The target is thiol reductase thioredoxin from Halobacteriales.

Target sequence: MSVSLMDFHADWCGPCKTQDPILDELKNDWGDRFDLEKVNVDEEQDVANEYQVRSLPTLIVENDDGVVERFVGVTQREDIEDALERAGA

Starting nanobody (VHH), numbered sequentially along the chain: EVQLQESGGGLVQAGGSLRLSCAASGRTDSIFFMGWFRQAPGKEREFVAEIEWSGGATYYADSVKGRFTISRDNAKNTVYLQMNSLKPEDTAVYYCAAKETPYTIYLYWGQGTQVTVSS

Backbone model:
């Protein structure tokens, strides 16, 4: 089961900067158990539209079966970890 | 529901200056921020600057700090981008954009205006 965490962000988004260290530490600790994909919504508007992202930051946990969880706003590590485990990571 | 029209682009020599304008029309009472983005050939669109409509707070990309200034004229529903000390790297199509809240994505975009900086 391939598991990804998509981080939708933008250069103007202050709360995204709060989310960044949480994701960095999580990826450092979990390693290859999931893929971290950072999506700048102003550069990749088609991806943001595909996932219907309207507010930032937004995190999406996804596996081979599709979207498992969506978080809007700064999200704590524990909630992200729970979603990653549910996705099969 | 919000239409944006850029103007003021053109050809300018390196080290020169240019001022872009963006006029907003339609439901302009819903605008919270207006901003400028740019896209060079073969590159992704990048953020340049934004201004809070009511409070006037401004934010700039690091690449333009000290050279570009965003400002607004609320009576004309217009935002400006003053570009000084222009470099060939500033060559791009410049887009005006607007968003309804501090944290929603930019939903309203103009058609773009070409800025070309020659060496």
């Amino acid at each position: 089961m391939s598991v990804s965490l998509m981080d939708f962000h933008a250069d103007w988004c202050g709360p995204c900067k709060t989310q960044d260290p949480i994701l960095d530490e999580l990826k450092n600790d979990w390693g290859d158990r999931f893929d971290l994909e950072k999506v700048n919504v102003d550069e990749e508007q088609d991806v943001a539209n595909e996932y219907q992202v309207r507010s930032l930051p937004t995190l999406i946990v996804e596996n081979d079966d599709g979207v498992v969880e969506r978080f809007v706003g700064v999200t704590q590590r524990e909630d992200i970890e729970d979603a990653l485990e549910r996705a099969g990571a | 529901e919000v239409q944006l029209q850029e103007s003021g682009g053109g050809l300018v020599q390196a080290g020169g200056s240019l001022r872009l304008s963006c006029a907003a029309s339609g439901r302009t009472d819903s605008i919270f921020f207006m901003g400028w983005f740019r896209q060079a050939p073969g590159k992704e669109r990048e953020f340049v600057a934004e201004i809070e409509w009511s409070g006037g707070a401004t934010y700039y990309a690091d690449s333009v700090k000290g050279r570009f200034t965003i400002s607004r004229d609320n009576a004309k529903n217009t935002v400006y981008l003053q570009m000084n000390s222009l470099k060939p790297e500033d060559t791009a199509v410049y887009y005006c954009a607007a968003k309804e809240t501090p944290y929603t994505i930019y939903l309203y975009w103009g058609q773009g205006t070409q800025v070309t900086v020659s060496s």

All structures and binding changes here are computed predictions, not measurements.

Round 1 makes the edit T101->D in the binder's CDR3. With it, the complex is predicted to be about as stable as before. Neither version settles into a reliable pose on the target, so there are no contacts to compare. The starting design remains the parent sequence, on which the next edit is made.

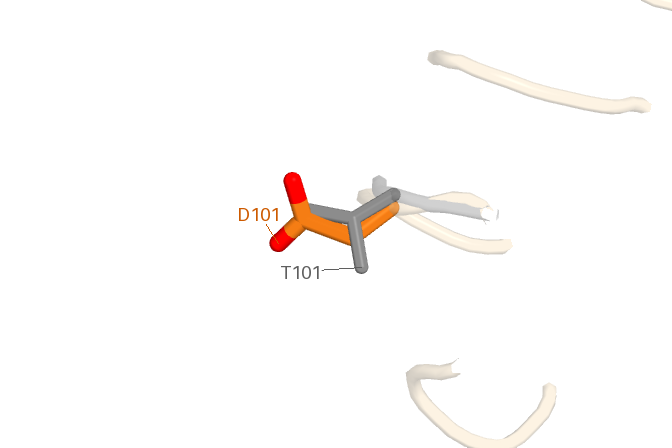
T101->D, with the old side chain gray and the new one orange; target residues, blue when shown, are too distant to appear. Only one of the repeated predictions is pictured each time, with dashes for its possible hydrogen bonds; some don't hold up in repeat predictions, and the text doesn't count them.

Round 2 tries E50->Y in CDR2, and the variant looks like a worse binder than the parent sequence in the prediction. An acid gives way to a bulky aromatic ring, but the pose is uncertain with either, leaving the cause unknown. The edit is dropped.

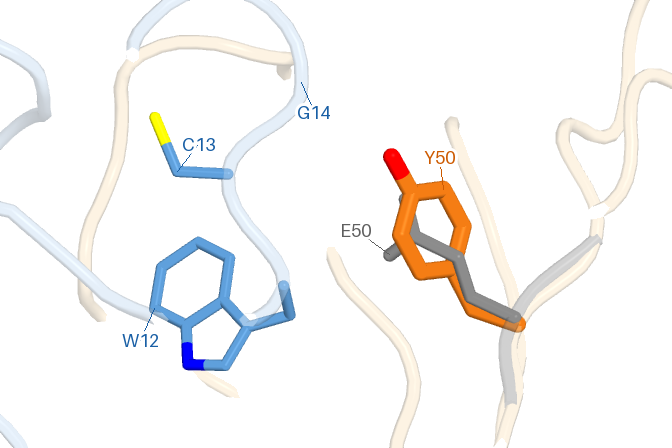
E50->Y near target W12, C13 and G14, with the old binder overlaid on the new pose.

Round 3 brings Y106->K in CDR3. One would expect this variant to bind more weakly than the parent sequence. Trading a ring for a flexible, charged chain may remove a useful packing surface, though neither design is placed well enough to show it. Y106 stays.

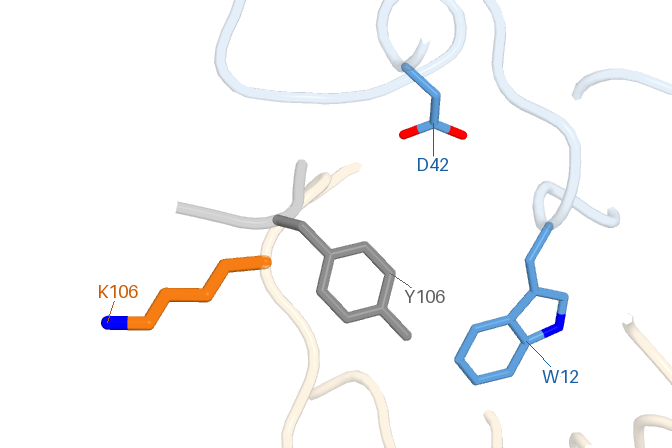
Y106->K beside target W12 and D42.

In round 4, as a result of F32->D in CDR1, predicted affinity increases greatly. The binder now has a credible pose, yet D32 makes no lasting contact with the target. Replacing the hydrophobic ring with a small acid may act indirectly, perhaps through loop shape. The edit is carried forward.

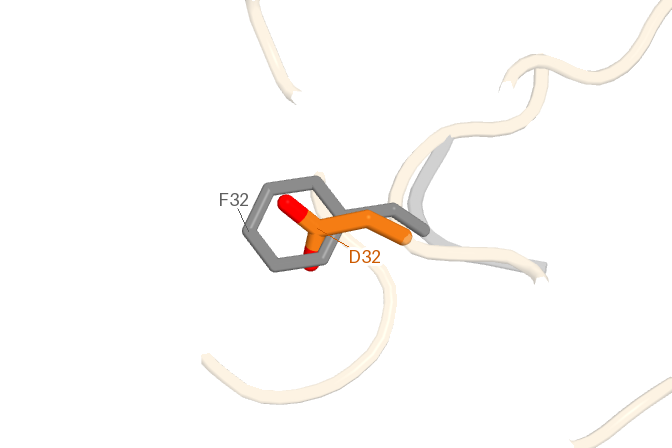
F32->D, with no target residue near enough to draw.

Round 5 pairs K99->R with P102->E in CDR3. Assuming the binder acquires both, the modelled complex becomes more stable. R99 rests against target W12 as the lysine does, and E102, like the proline, only grazes it. Binder I105 also gains packing against W12, which may account for the improvement. Neither edit can be credited alone, and both enter the parent sequence.

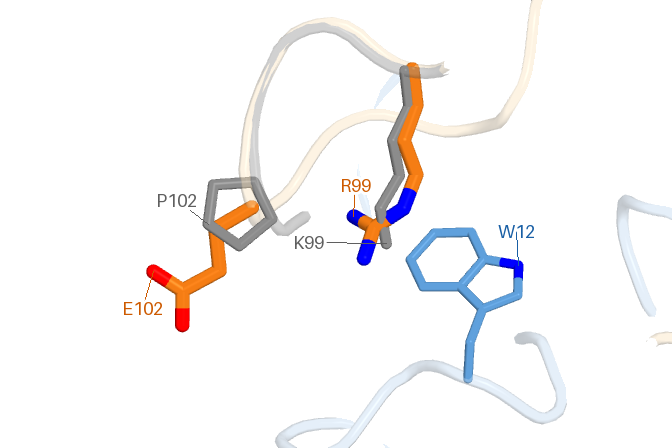
K99->R and P102->E with target W12.

Round 6 combines Y103->A and Y106->T in CDR3, and the modelled variant looks like a far worse binder than the parent sequence. Before the edits, Y103 forms a backbone-to-backbone hydrogen bond with target L56 and Y106 lies against target W12. Afterwards there is no dependable pose. Losing either ring could be responsible, and both edits are discarded.

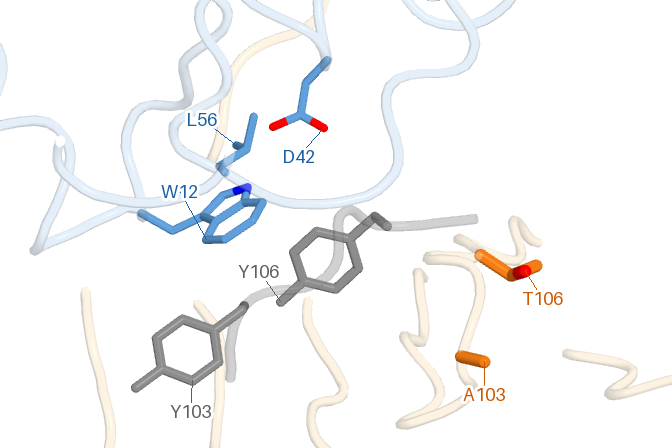
Y103->A and Y106->T overlaid on the earlier pose, with target W12, D42 and L56.

Round 7 tests I105->L in CDR3, which is expected to bind more weakly than the parent sequence. I105 nestles among target W12, V41, R54 and L56, and its backbone hydrogen-bonds to that of R54. Leucine keeps the bond but exchanges W12 and V41 for V53, suggesting that the branching of the side chain matters here. Binder Y59 replaces F47 against target D11, and binder L107 loses target R54. I105 is retained.

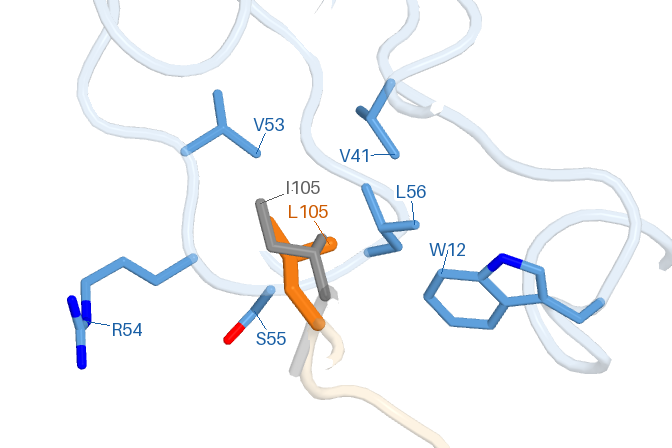
I105->L among target W12, V41, V53, R54, S55 and L56.

In round 8, following Y106->I, computed affinity falls sharply. The tyrosine leans on target W12, whereas the isoleucine variant cannot be placed reliably. Hydrophobicity alone seems insufficient, perhaps because a branched chain meets the tryptophan less well than a flat ring does. The edit is set aside.

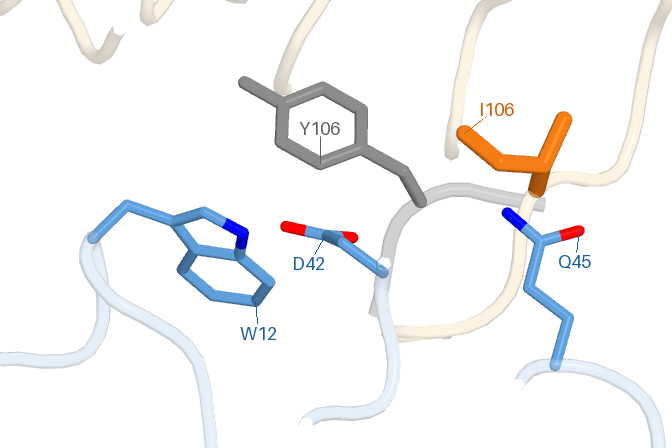
Y106->I with target W12, D42 and Q45.

Round 9 gives the binder I105->W, and the complex is predicted to be far less stable. The isoleucine's fit among target W12, V41, R54 and L56 gives way to an uncertain pose. The indole is probably too large for that space, and the parent sequence is unchanged.

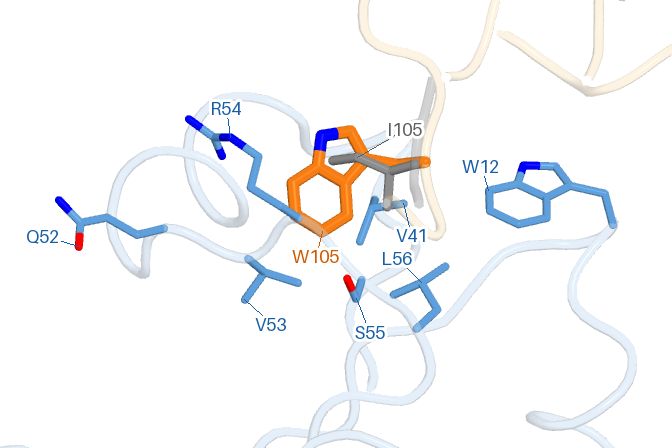
I105->W overlaid on the earlier pose, with target residues including W12, V41, R54 and L56.

Round 10 turns to CDR2 with W53->L. In the prediction, this variant looks like a better binder than the parent sequence. Neither the tryptophan nor the smaller leucine touches the target consistently, so the contacts do not explain the gain. The edit joins F32->D, K99->R and P102->E.

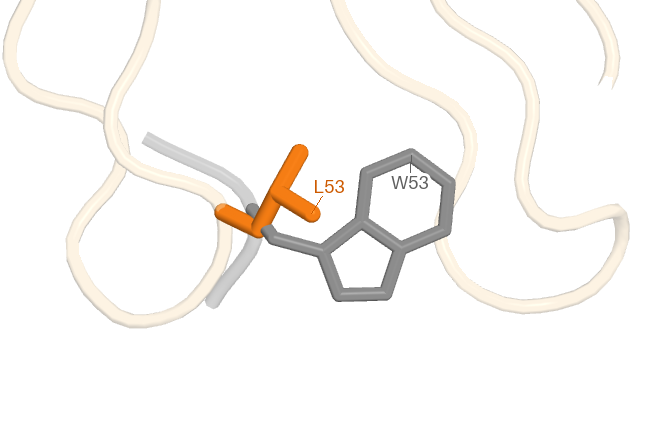
W53->L, with no target residue within drawing range.

Round 11 applies Y103->V and Y106->G together. One would expect much weaker binding than with the parent sequence, where Y103 bonds to the backbone of target L56 and Y106 contacts target W12. The variant has no well-defined pose. Glycine removes a packing surface and may loosen CDR3, but its effect cannot be separated from the valine's. Neither edit is kept.

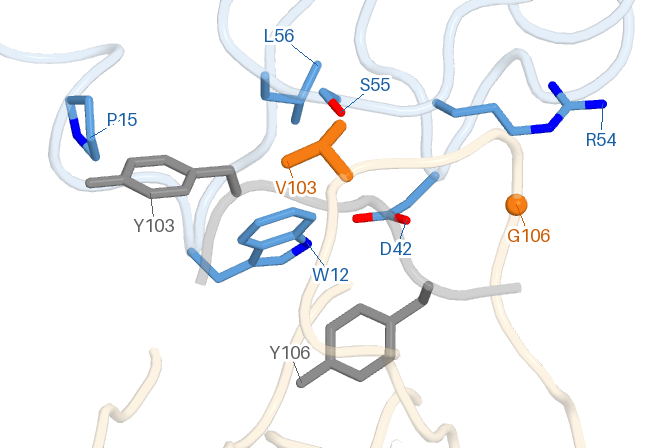
Y103->V and Y106->G overlaid on the earlier pose, with target residues including W12, P15, D42 and L56.

Round 12 repeats I105->L, now alongside L53, and predicted affinity decreases. Leucine keeps target W12, R54 and L56 and the backbone bond, but again misses V41, a shared loss that may explain both results. Binder Y59 and E102 gain target D11 and P15 respectively, while binder F37 and L107 lose target D42 and R54. The like-charge pairing of binder E44 and target E43 also disappears. The edit is dropped.

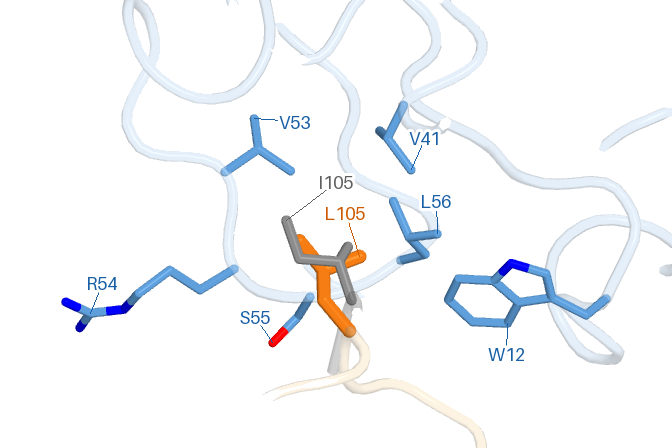
I105->L surrounded by target W12, V41, V53, R54, S55 and L56.

In round 13, assuming the binder acquires I105->Y, the modelled complex is much less stable. Isoleucine's packing and its backbone bond to target R54 are replaced by no clear binding arrangement. As with tryptophan, an aromatic ring appears to fit this site poorly, so I105 stays.

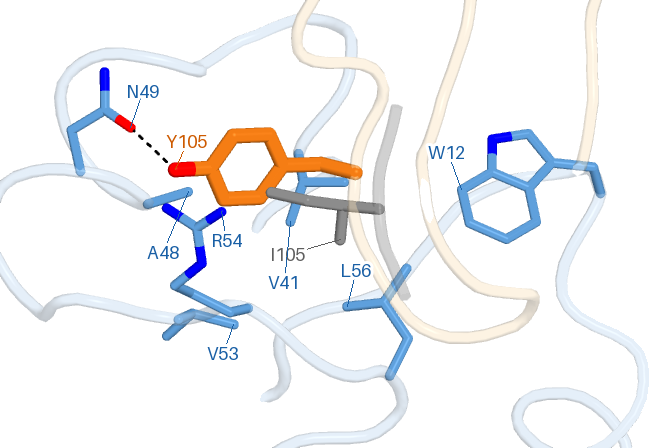
I105->Y with target W12, V41, A48, N49, V53, R54 and L56.

Round 14 tries E102->L in CDR3, and the variant is predicted to be a far worse binder than the parent sequence. E102 only brushes target W12. L102 gains a backbone hydrogen bond to target S55, but binder I105 loses its packing on W12. The hydrophobic replacement may shift the loop at the expense of that contact. The edit is discarded.

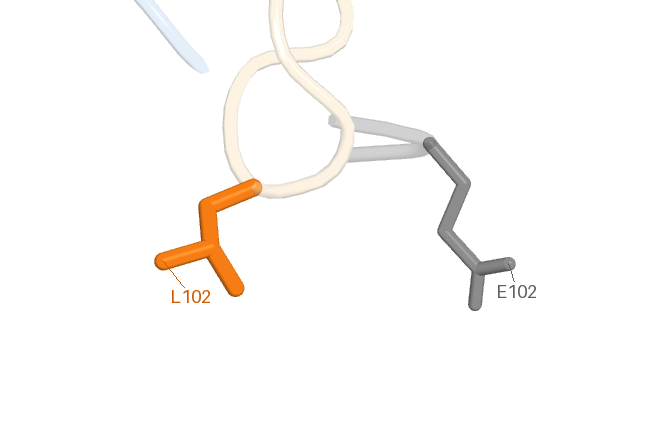
E102->L, with the old binder overlaid on the new pose and no target residue near enough to draw.

Round 15 makes A57->S in CDR2. One would expect it to bind about as tightly as the parent sequence. Neither residue has a persistent target contact, so the added hydroxyl seems to have little to act on. The edit is not carried forward.

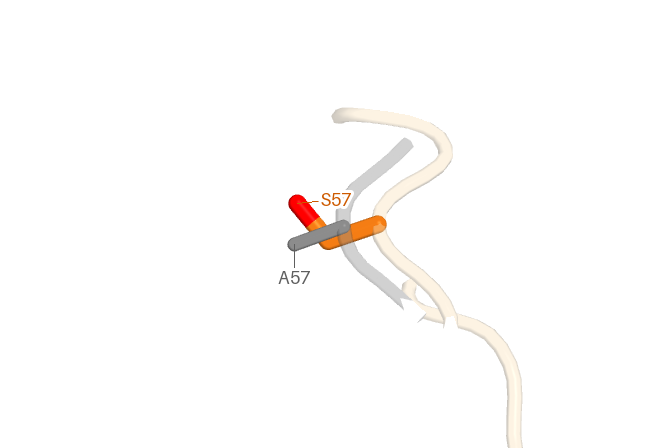
A57->S, with no target residue close enough to show.

In round 16, as a result of Y106->W, predicted affinity drops steeply. Tyrosine sits against target W12, while the tryptophan variant lacks a trustworthy pose. Since lysine and isoleucine also do worse, the position seems to depend on tyrosine's particular size and shape, or possibly its hydroxyl. Y106 is retained.

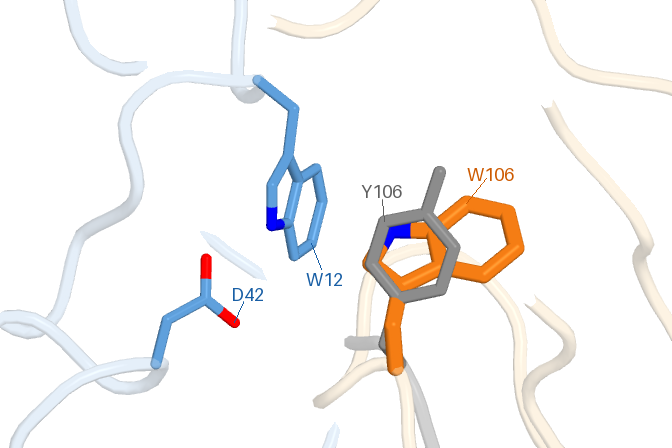
Y106->W beside target W12 and D42.

The best design overall comes from round 10. It carries F32->D, W53->L, K99->R and P102->E, and is predicted to bind far better than the start, with a confidently modelled interface.

Final sequence: EVQLQESGGGLVQAGGSLRLSCAASGRTDSIDFMGWFRQAPGKEREFVAEIELSGGATYYADSVKGRFTISRDNAKNTVYLQMNSLKPEDTAVYYCAARETEYTIYLYWGQGTQVTVSS

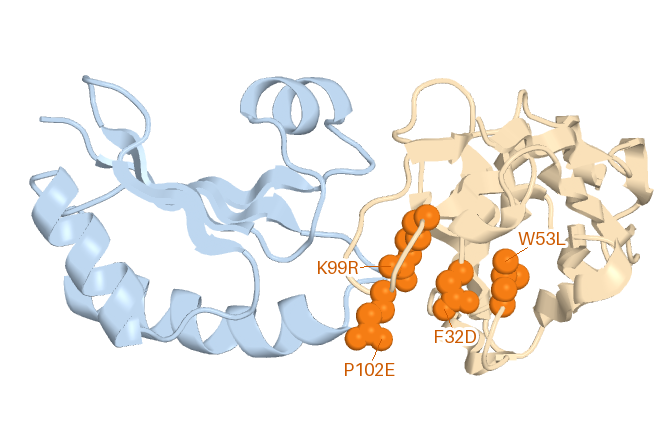
The final complex, with the target pale blue, the binder pale orange and side chains that differ from the start as orange spheres.

The predictions favor a binder that surrounds target W12 with aromatic and aliphatic surfaces, here from F47, Y59, R99, I105 and Y106. CDR3 also pairs backbone to backbone with a target loop, Y103 with target L56 and I105 with target R54, while binder L107 rests against R54. Binder Y59 hydrogen-bonds to the backbone of target D11. From the framework, F47 meets target D11, F37 meets target D42, and R45 hydrogen-bonds to target Q45 and the D42 backbone. Binder E44 lies against target E43 despite their like charge, and no round edits it.

Among the side chains tried, the predictions prefer isoleucine at binder position 105, where it reaches both target W12 and V41, and tyrosine at 106. They also favor R99 and E102 as a pair, and D32 and L53 over the original aromatics, although neither of those last two holds a target contact. They argue against leucine or large rings at 105, lysine, isoleucine or tryptophan at 106, leucine at 102, and shrinking Y103 and Y106 together.